The target was a YkgJ family cysteine cluster protein from Bradymonadales.

Target sequence: MTSRRFECTRCQRCCARPGQVEFSAPEVFLAASFLGVPPDELTEAYMHPRGSGWVIAVDEGSPCPFLGKRGCEIHPVKPSQCRTYPFWPEILDEPGAWQAEATWCEGIGRGPLYNDDAIAAILVGERDTFENDADVG

Starting nanobody, numbered sequentially along the chain: QVQLQESGGGLVQAGGSLRLSCAASGNTLEDSTTGWYRQAPGKEREFVAAILNERLILYADSVKGRFTISRDNAKNTVYLQMNSLKPEDTAVYYCASGARQYWGQGTQVTVSS

Modelled complex:
Amino acid sequence: MTSRRFECTRCQRCCARPGQVEFSAPEVFLAASFLGVPPDELTEAYMHPRGSGWVIAVDEGSPCPFLGKRGCEIHPVKPSQCRTYPFWPEILDEPGAWQAEATWCEGIGRGPLYNDDAIAAILVGERDTFENDADVG
Amino acid sequence: QVQLQESGGGLVQAGGSLRLSCAASGNTLEDSTTGWYRQAPGKEREFVAAILNERLILYADSVKGRFTISRDNAKNTVYLQMNSLKPEDTAVYYCASGARQYWGQGTQVTVSS
Repeated sequence: MTSRRFECTRCQRCCARPGQVEFSAPEVFLAASFLGVPPDELTEAYMHPRGSGWVIAVDEGSPCPFLGKRGCEIHPVKPSQCRTYPFWPEILDEPGAWQAEATWCEGIGRGPLYNDDAIAAILVGERDTFENDADVG
Repeated sequence: QVQLQESGGGLVQAGGSLRLSCAASGNTLEDSTTGWYRQAPGKEREFVAAILNERLILYADSVKGRFTISRDNAKNTVYLQMNSLKPEDTAVYYCASGARQYWGQGTQVTVSS
């Protein structure tokens, strides 16, 4: 049994980390609908096609375009990649990766315990990493 | 608690210009998506332009190159500069903020041919 503590503090560092944020087509639609903008305008201006979905490239000095001054502007409808963080296989299974990730995310190592069953539920979309915290921000 | 007040609408000849303002009470425009939407009689409200954080500025295809959205953080105000106006731009223009949680009352723009 592997248990991990995590609680999102909304510190925003993951939104500024260089890399790619993946969006499925339904996730693009939800984000666009939440913001009240056309999905085609959003993808045309800020995303690149990747497979059947889209990606946002985050570079040094160029954080995710959804990052506002007080956090992610689409927080309630974040794509799966962001909703399941930090419970990715790359972080959970690689030796030392969980501790290393804590240097980026202050929420790692604090808050409620997530066992293997809870993590599996998060990864399949039955549960979020902020269970019942959707009303906060 | 956020209240939005639009101003700057009116009657203008085709080819003319207007500048709409959306002033907020409550200190949120710098921190959230603010956008302009419009509704012509008998039509659904449609997106015009939005500004999130200088990195995310969007325009509807029908207004690209003619309209410019901007924000003055010191005045907590978002502007829509509308140039080369056409009769098709006639509508009530609404400002929305906080991911469309807050809406103003609207301002009428009428473009005569």

Every structure and outcome here was computed, and none was checked by experiment.

In the first step, p.Ser32Arg in CDR1 was predicted to preserve binding. The binder's Ser32 had only grazed target Glu73, and arginine found no lasting partner, despite a charge that could have suited the glutamate. The starting design remained the parent.

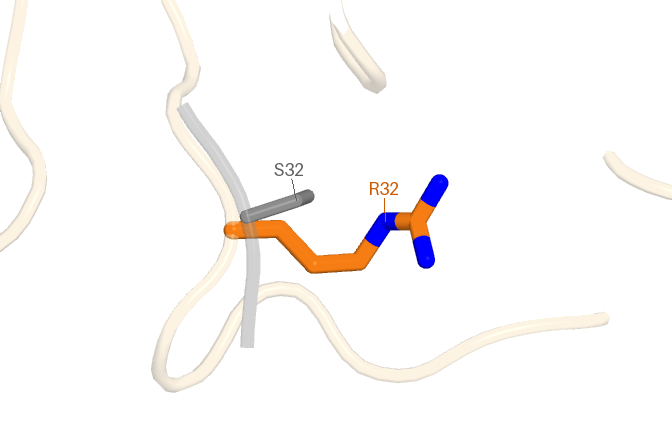
p.Ser32Arg, with the old binder overlaid on the new pose (old side chain gray, new orange); target residues, blue in these close-ups, are too distant to appear. These views use one predicted model apiece and draw its polar contacts as dashes; the discussion ignores those that don't recur across predictions.

Had p.Leu56Tyr + p.Leu58Trp been made in CDR2, binding would probably have been severely compromised. Leu56 had rested against target Tyr46, Pro65 and Phe66, and Leu58 against Val37, Glu41, Leu42 and Tyr46. The variant could not be placed reliably on the target. The two rings may have overcrowded this largely hydrophobic surface, but neither could be blamed individually.

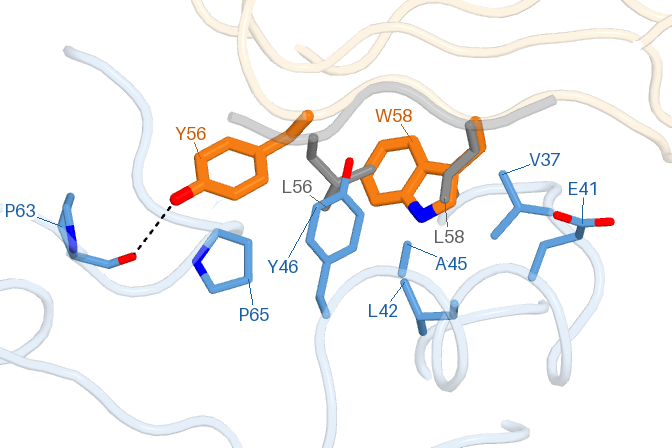
p.Leu56Tyr + p.Leu58Trp, with target residues including Val37, Leu42, Tyr46 and Pro65.

Compared with the parent, p.Leu56Phe was predicted to leave affinity about the same. Phenylalanine kept the leucine's contacts with target Tyr46 and Pro65 and lost the one with Phe66. There was evidently room for a ring here, though it brought no advantage.

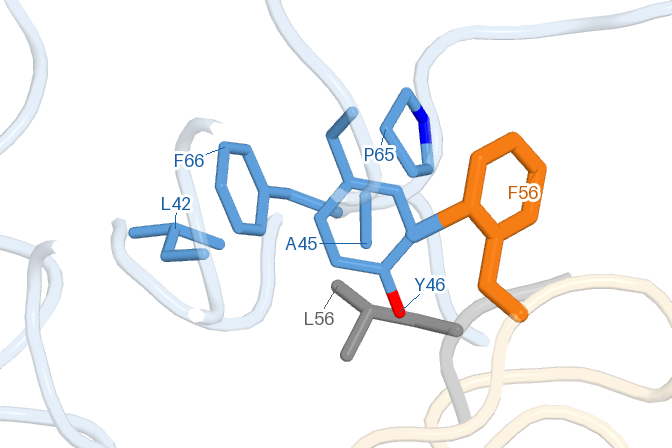
p.Leu56Phe, with target Leu42, Tyr46, Pro65 and Phe66.

The variant p.Leu52Tyr, also in CDR2, showed a large loss in predicted affinity. Leu52 had leaned on target Phe66, and with tyrosine no credible binding arrangement emerged. A long, rigid ring ending in a hydroxyl may have fitted poorly where a smaller aliphatic group had sat.

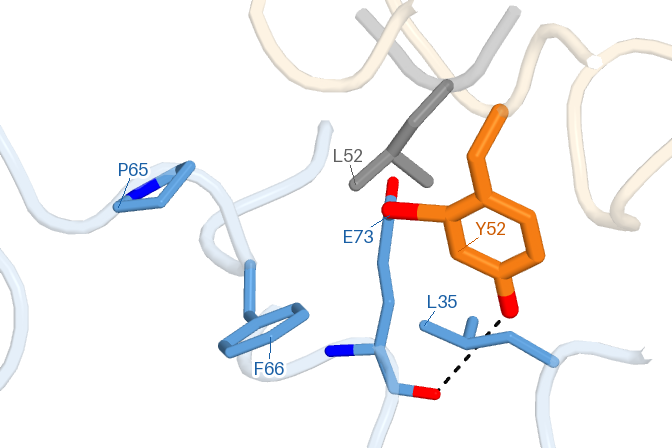
p.Leu52Tyr, with target Leu35, Pro65, Phe66 and Glu73.

Modelled binding was preserved under p.Ser32Thr. The serine's faint contact with target Glu73 disappeared, and threonine's extra methyl group found nothing steady to rest on. Framework Phe47 of the binder also slipped off target Val37, at no apparent cost.

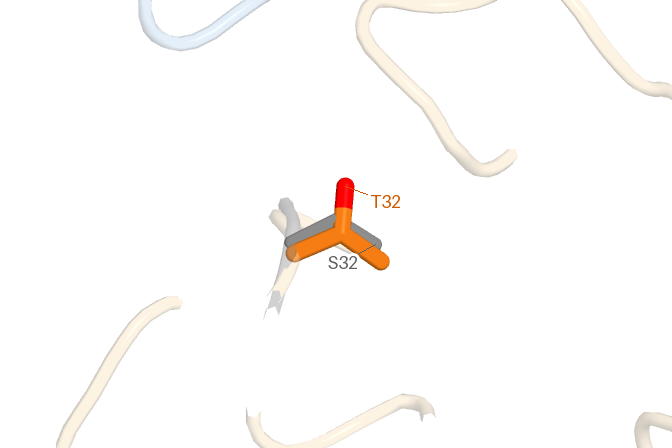
p.Ser32Thr, with the old binder overlaid on the new pose and no target residue near enough to draw.

With p.Ser32Pro, binding would probably have been much the same too. Proline brushed target Glu73 as serine had, while the binder's Asp31 stopped packing against Arg70. That such different side chains were interchangeable suggested that position 32 contributed little to the interface.

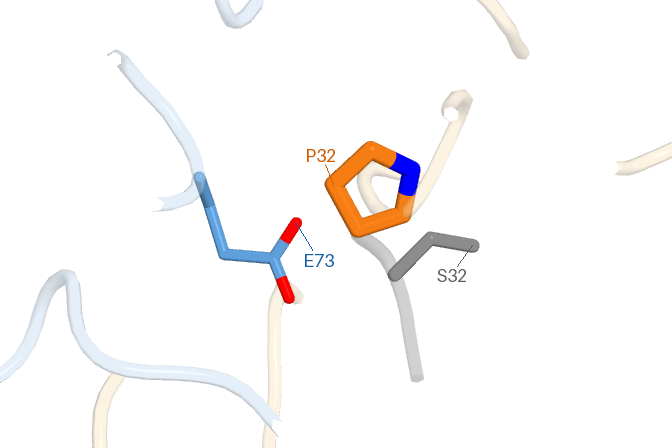
p.Ser32Pro, with target Glu73.

Relative to the parent, p.Arg55Lys in CDR2 was predicted to preserve affinity. Arginine had lain against target Pro63 and hydrogen-bonded to the backbone of Leu67, whereas lysine kept only the bond from its own main chain to Tyr46. The binder's Asn53 also lost its bonds to the backbone of Pro65 and Leu67. These losses did not explain the unchanged outcome.

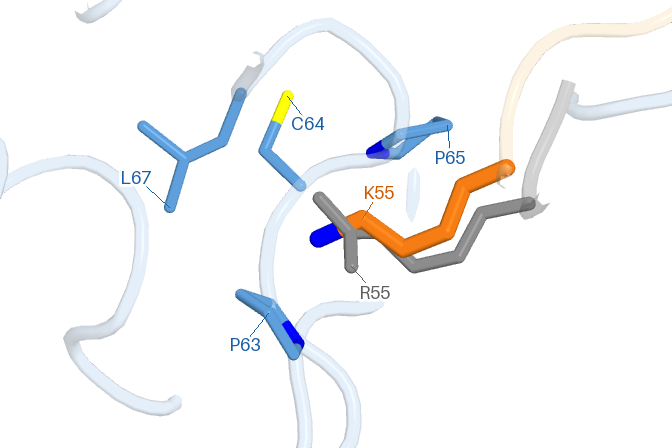
p.Arg55Lys, with target Pro63, Cys64, Pro65 and Leu67.

For p.Ile57Ala in CDR2, the calculation gave no real change in affinity. Ile57 had bonded to target Tyr46 through its main chain, and alanine only skimmed that residue. Neither the bond nor the branched side chain seemed essential, and the starting design was still the parent.

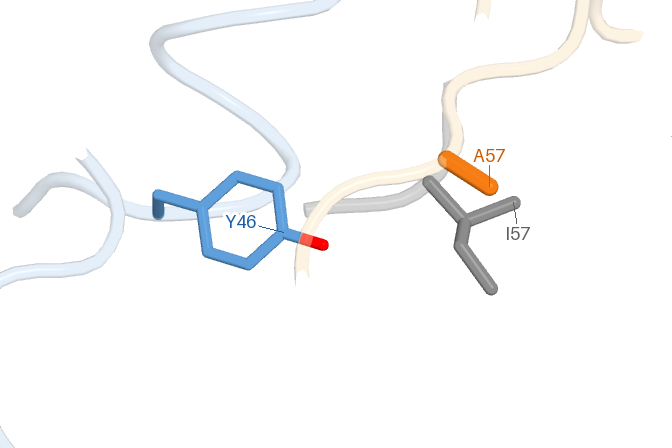
p.Ile57Ala, with target Tyr46.

Predicted binding improved under p.Leu56Thr. Threonine gave up leucine's contact with target Phe66, but stayed against Tyr46 and Pro65 and added a hydrogen bond to the Pro65 backbone. The binder's Arg55 lost its main-chain bond to Tyr46. Threonine offers both a methyl group and a hydroxyl, which plausibly suited a spot where nonpolar rings bordered exposed backbone. This variant became the parent.

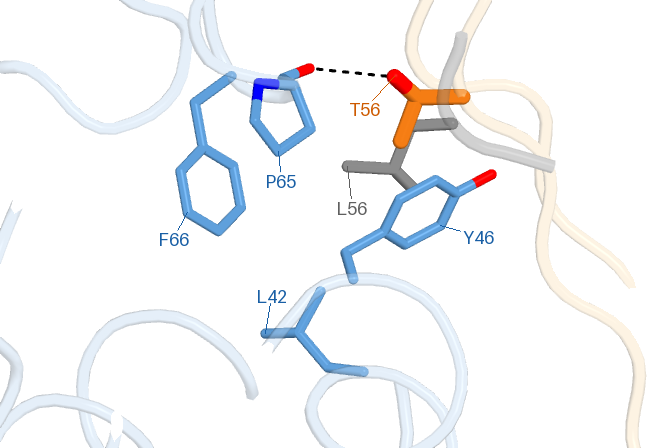
p.Leu56Thr, with target Leu42, Tyr46, Pro65 and Phe66.

Had p.Leu52Tyr been introduced into this new parent, binding would probably have been badly impaired. Leu52 now sat against target Leu35 as well as Phe66, and tyrosine again left no dependable model of the complex. The same result in both backgrounds strengthened the inference that the ring did not fit.

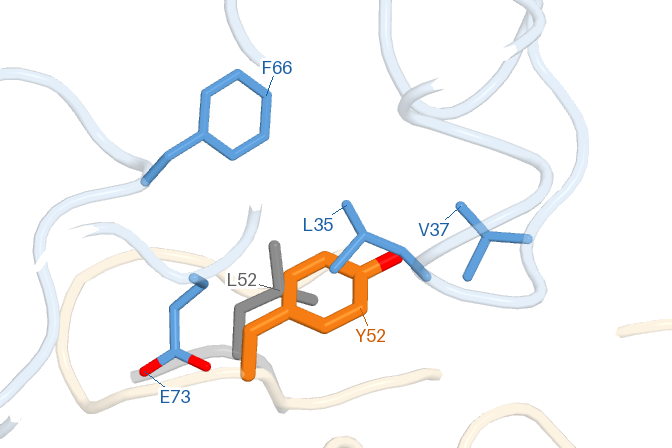
p.Leu52Tyr in the Thr56 background, with target Leu35, Val37, Phe66 and Glu73.

The CDR1 substitution p.Asp31His was expected to match the parent's affinity. In this parent Asp31 simply lay against target Arg70, and histidine kept that contact while adding a hydrogen bond. Perhaps trading away a complementary charge offset the new bond. Aspartate stayed.

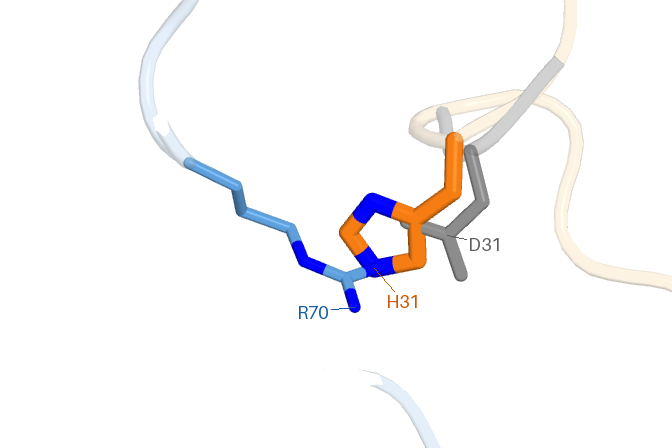
p.Asp31His, with the old binder overlaid on the new pose, and target Arg70.

The CDR2 variant p.Asn53Arg lost predicted affinity. Like asparagine, arginine bonded to the backbone of target Pro65 and Leu67 and touched Gly68, and it also packed against Leu67. Its neighbours in the binder fared less well: Leu52 left Phe66, Arg55 lost its bond to Leu67, and Thr56 lost its bond to Pro65. The longer side chain may have unsettled CDR2 by more than new CDR1 contacts with target Lys69 and Glu73 could repay.

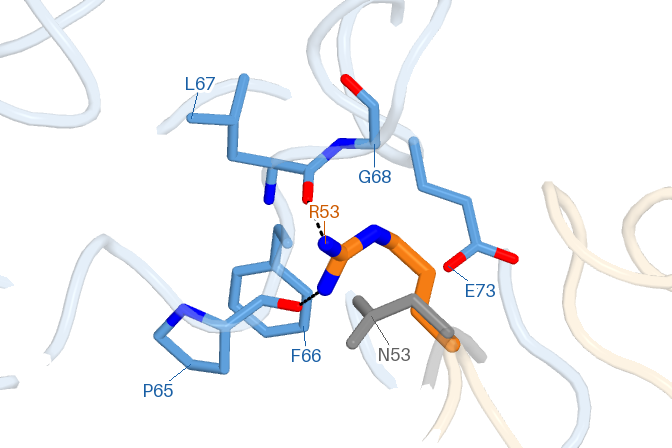
p.Asn53Arg, with target Pro65, Phe66, Leu67, Gly68 and Glu73.

Modelled binding was improved by p.Leu52Ile. Leucine had contacted target Leu35 and Phe66, whereas isoleucine kept Leu35 and exchanged Phe66 for Glu73. The two are isomers, so the gain probably came from shape, with branching nearer the backbone fitting this spot better. Ile52 joined Thr56 in the parent.

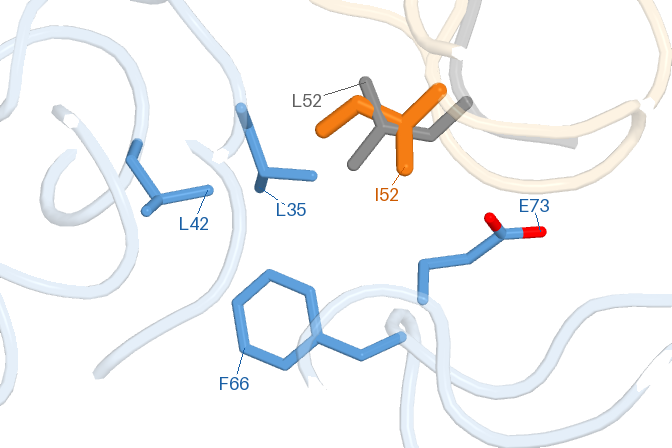
p.Leu52Ile, with target Leu35, Leu42, Phe66 and Glu73.

With p.Ile52Met + p.Thr56Tyr, binding would probably have been far weaker. Methionine left target Leu35 and Glu73 for Leu42, Pro65 and Phe66. Tyrosine still packed against Tyr46 and Pro65, but bonded to the backbone of Pro63 instead of Pro65, and the binder's Arg55 lost a bond to Cys64. The longer side chains may together have shifted CDR2, though their effects could not be separated.

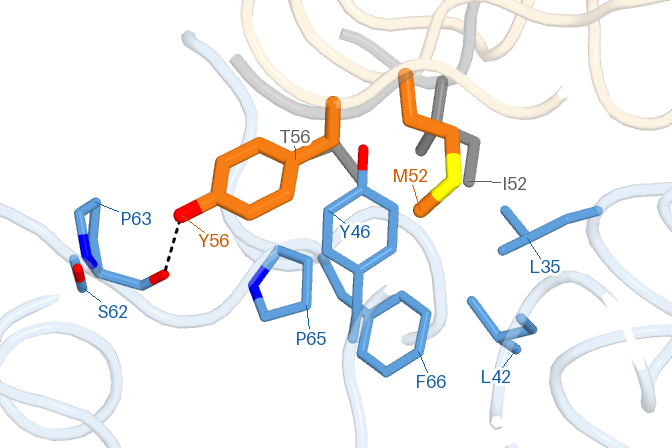
p.Ile52Met + p.Thr56Tyr, with target residues including Leu35, Leu42, Tyr46, Pro63, Pro65 and Phe66.

Against the parent, p.Ala99Gly + p.Arg100Asn in CDR3 was predicted to enhance affinity. Glycine, like alanine, only skirted the target from Ser33 to Gly36. Asparagine touched Gly36 and bonded to its backbone, just as arginine had in the parent. The contacts therefore did not explain the gain, and neither substitution could be credited alone. Both were carried forward.

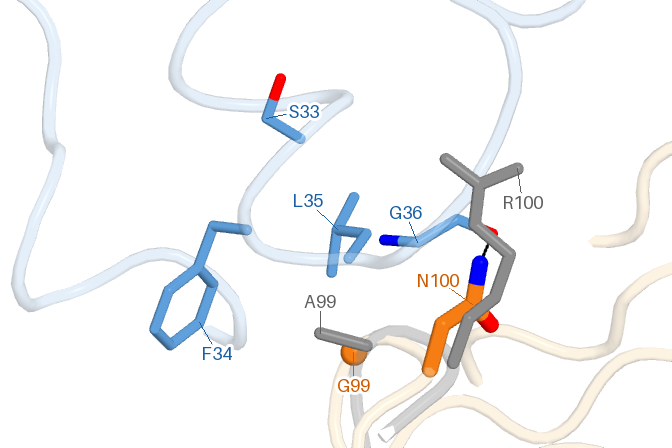
p.Ala99Gly + p.Arg100Asn, with target Ser33, Phe34, Leu35 and Gly36.

The variant p.Arg55Ile + p.Gly99His showed a loss in computed affinity. Arg55 had by now been bonding to the backbone of target Pro63, Cys64 and Leu67, which isoleucine's side chain cannot do, and Ile55 merely grazed Tyr46. Histidine went beyond glycine's light touch, packing against Phe34 and bonding to its backbone. Since lysine had earlier been tolerated without such bonds, losing a long, charged side chain may have mattered more, but His99 could also have been responsible.

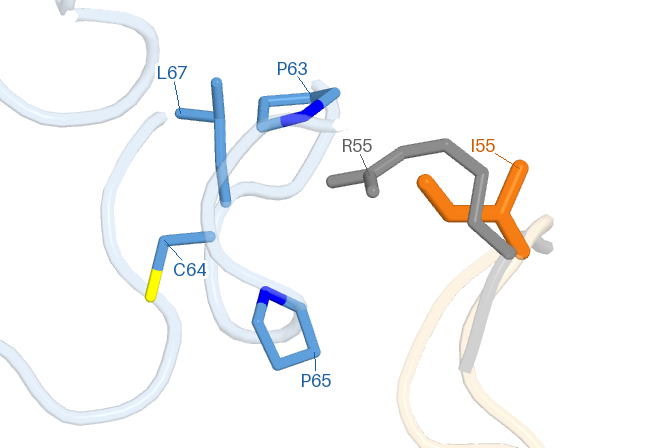
The p.Arg55Ile substitution of this pair, with target Pro63, Cys64, Pro65 and Leu67.

Predicted binding was impaired under p.Thr56Leu + p.Asn100Gln. Leucine regained target Phe66 but gave up threonine's bond to Pro65, and the binder's Arg55 lost its bonds to Pro63 and Cys64. Glutamine kept the bond to target Gly36 but no longer packed against it. The result agreed with the earlier preference for threonine over leucine, although glutamine may have contributed. The parent was retained.

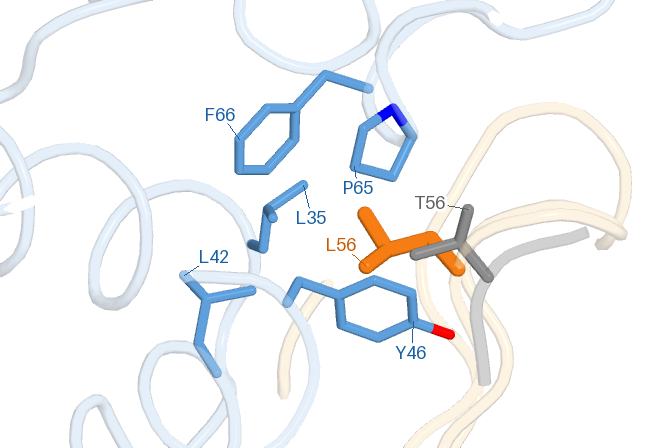
The p.Thr56Leu substitution of this pair, with target Leu35, Leu42, Tyr46, Pro65 and Phe66.

The best design was thus p.Leu52Ile + p.Leu56Thr + p.Ala99Gly + p.Arg100Asn, with a confidently modelled interface and predicted binding far better than at the start.

Its sequence: QVQLQESGGGLVQAGGSLRLSCAASGNTLEDSTTGWYRQAPGKEREFVAAIINERTILYADSVKGRFTISRDNAKNTVYLQMNSLKPEDTAVYYCASGGNQYWGQGTQVTVSS

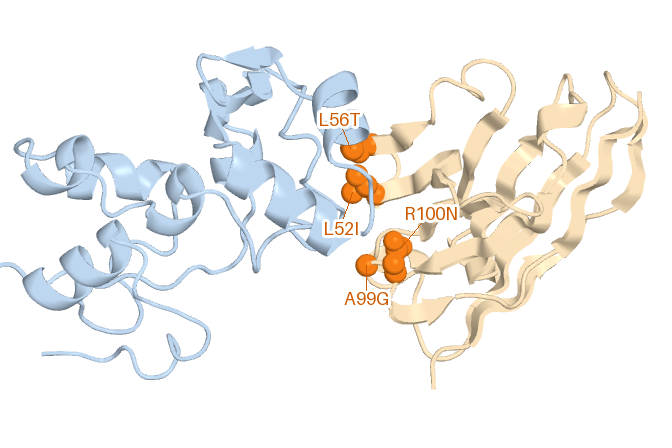
The final complex, with the target pale blue, the binder pale orange and the side chains changed from the start as orange spheres.

Overall, the predictions favored an interface carried by CDR2, combining compact packing with hydrogen bonds to the target's backbone from Pro63 to Leu67. They preferred a small branched hydrophobe, isoleucine, at binder position 52 against target Leu35, and threonine at 56, where it both packed and bonded to Pro65. Asparagine did better than arginine at 53, and either arginine or lysine served at 55. Leu58 covered the hydrophobic patch around target Val37, Leu42 and Tyr46, though it was never varied alone. In CDR3, Gly99 and Asn100 were favored as a pair beside target Gly36. The binder's Glu30, Asp31 and Lys64 formed salt bridges with target Lys69, Arg70 and Glu44, respectively, although histidine did as well at 31, and positions 32 and 57 tolerated what was tried.

The models argued most clearly against tyrosine at 52, against arginine at 53, and against enlarging 56 together with 52 or 58. Extra contacts alone were a poor guide, as the substitutions that improved predicted binding all kept or reduced side-chain size.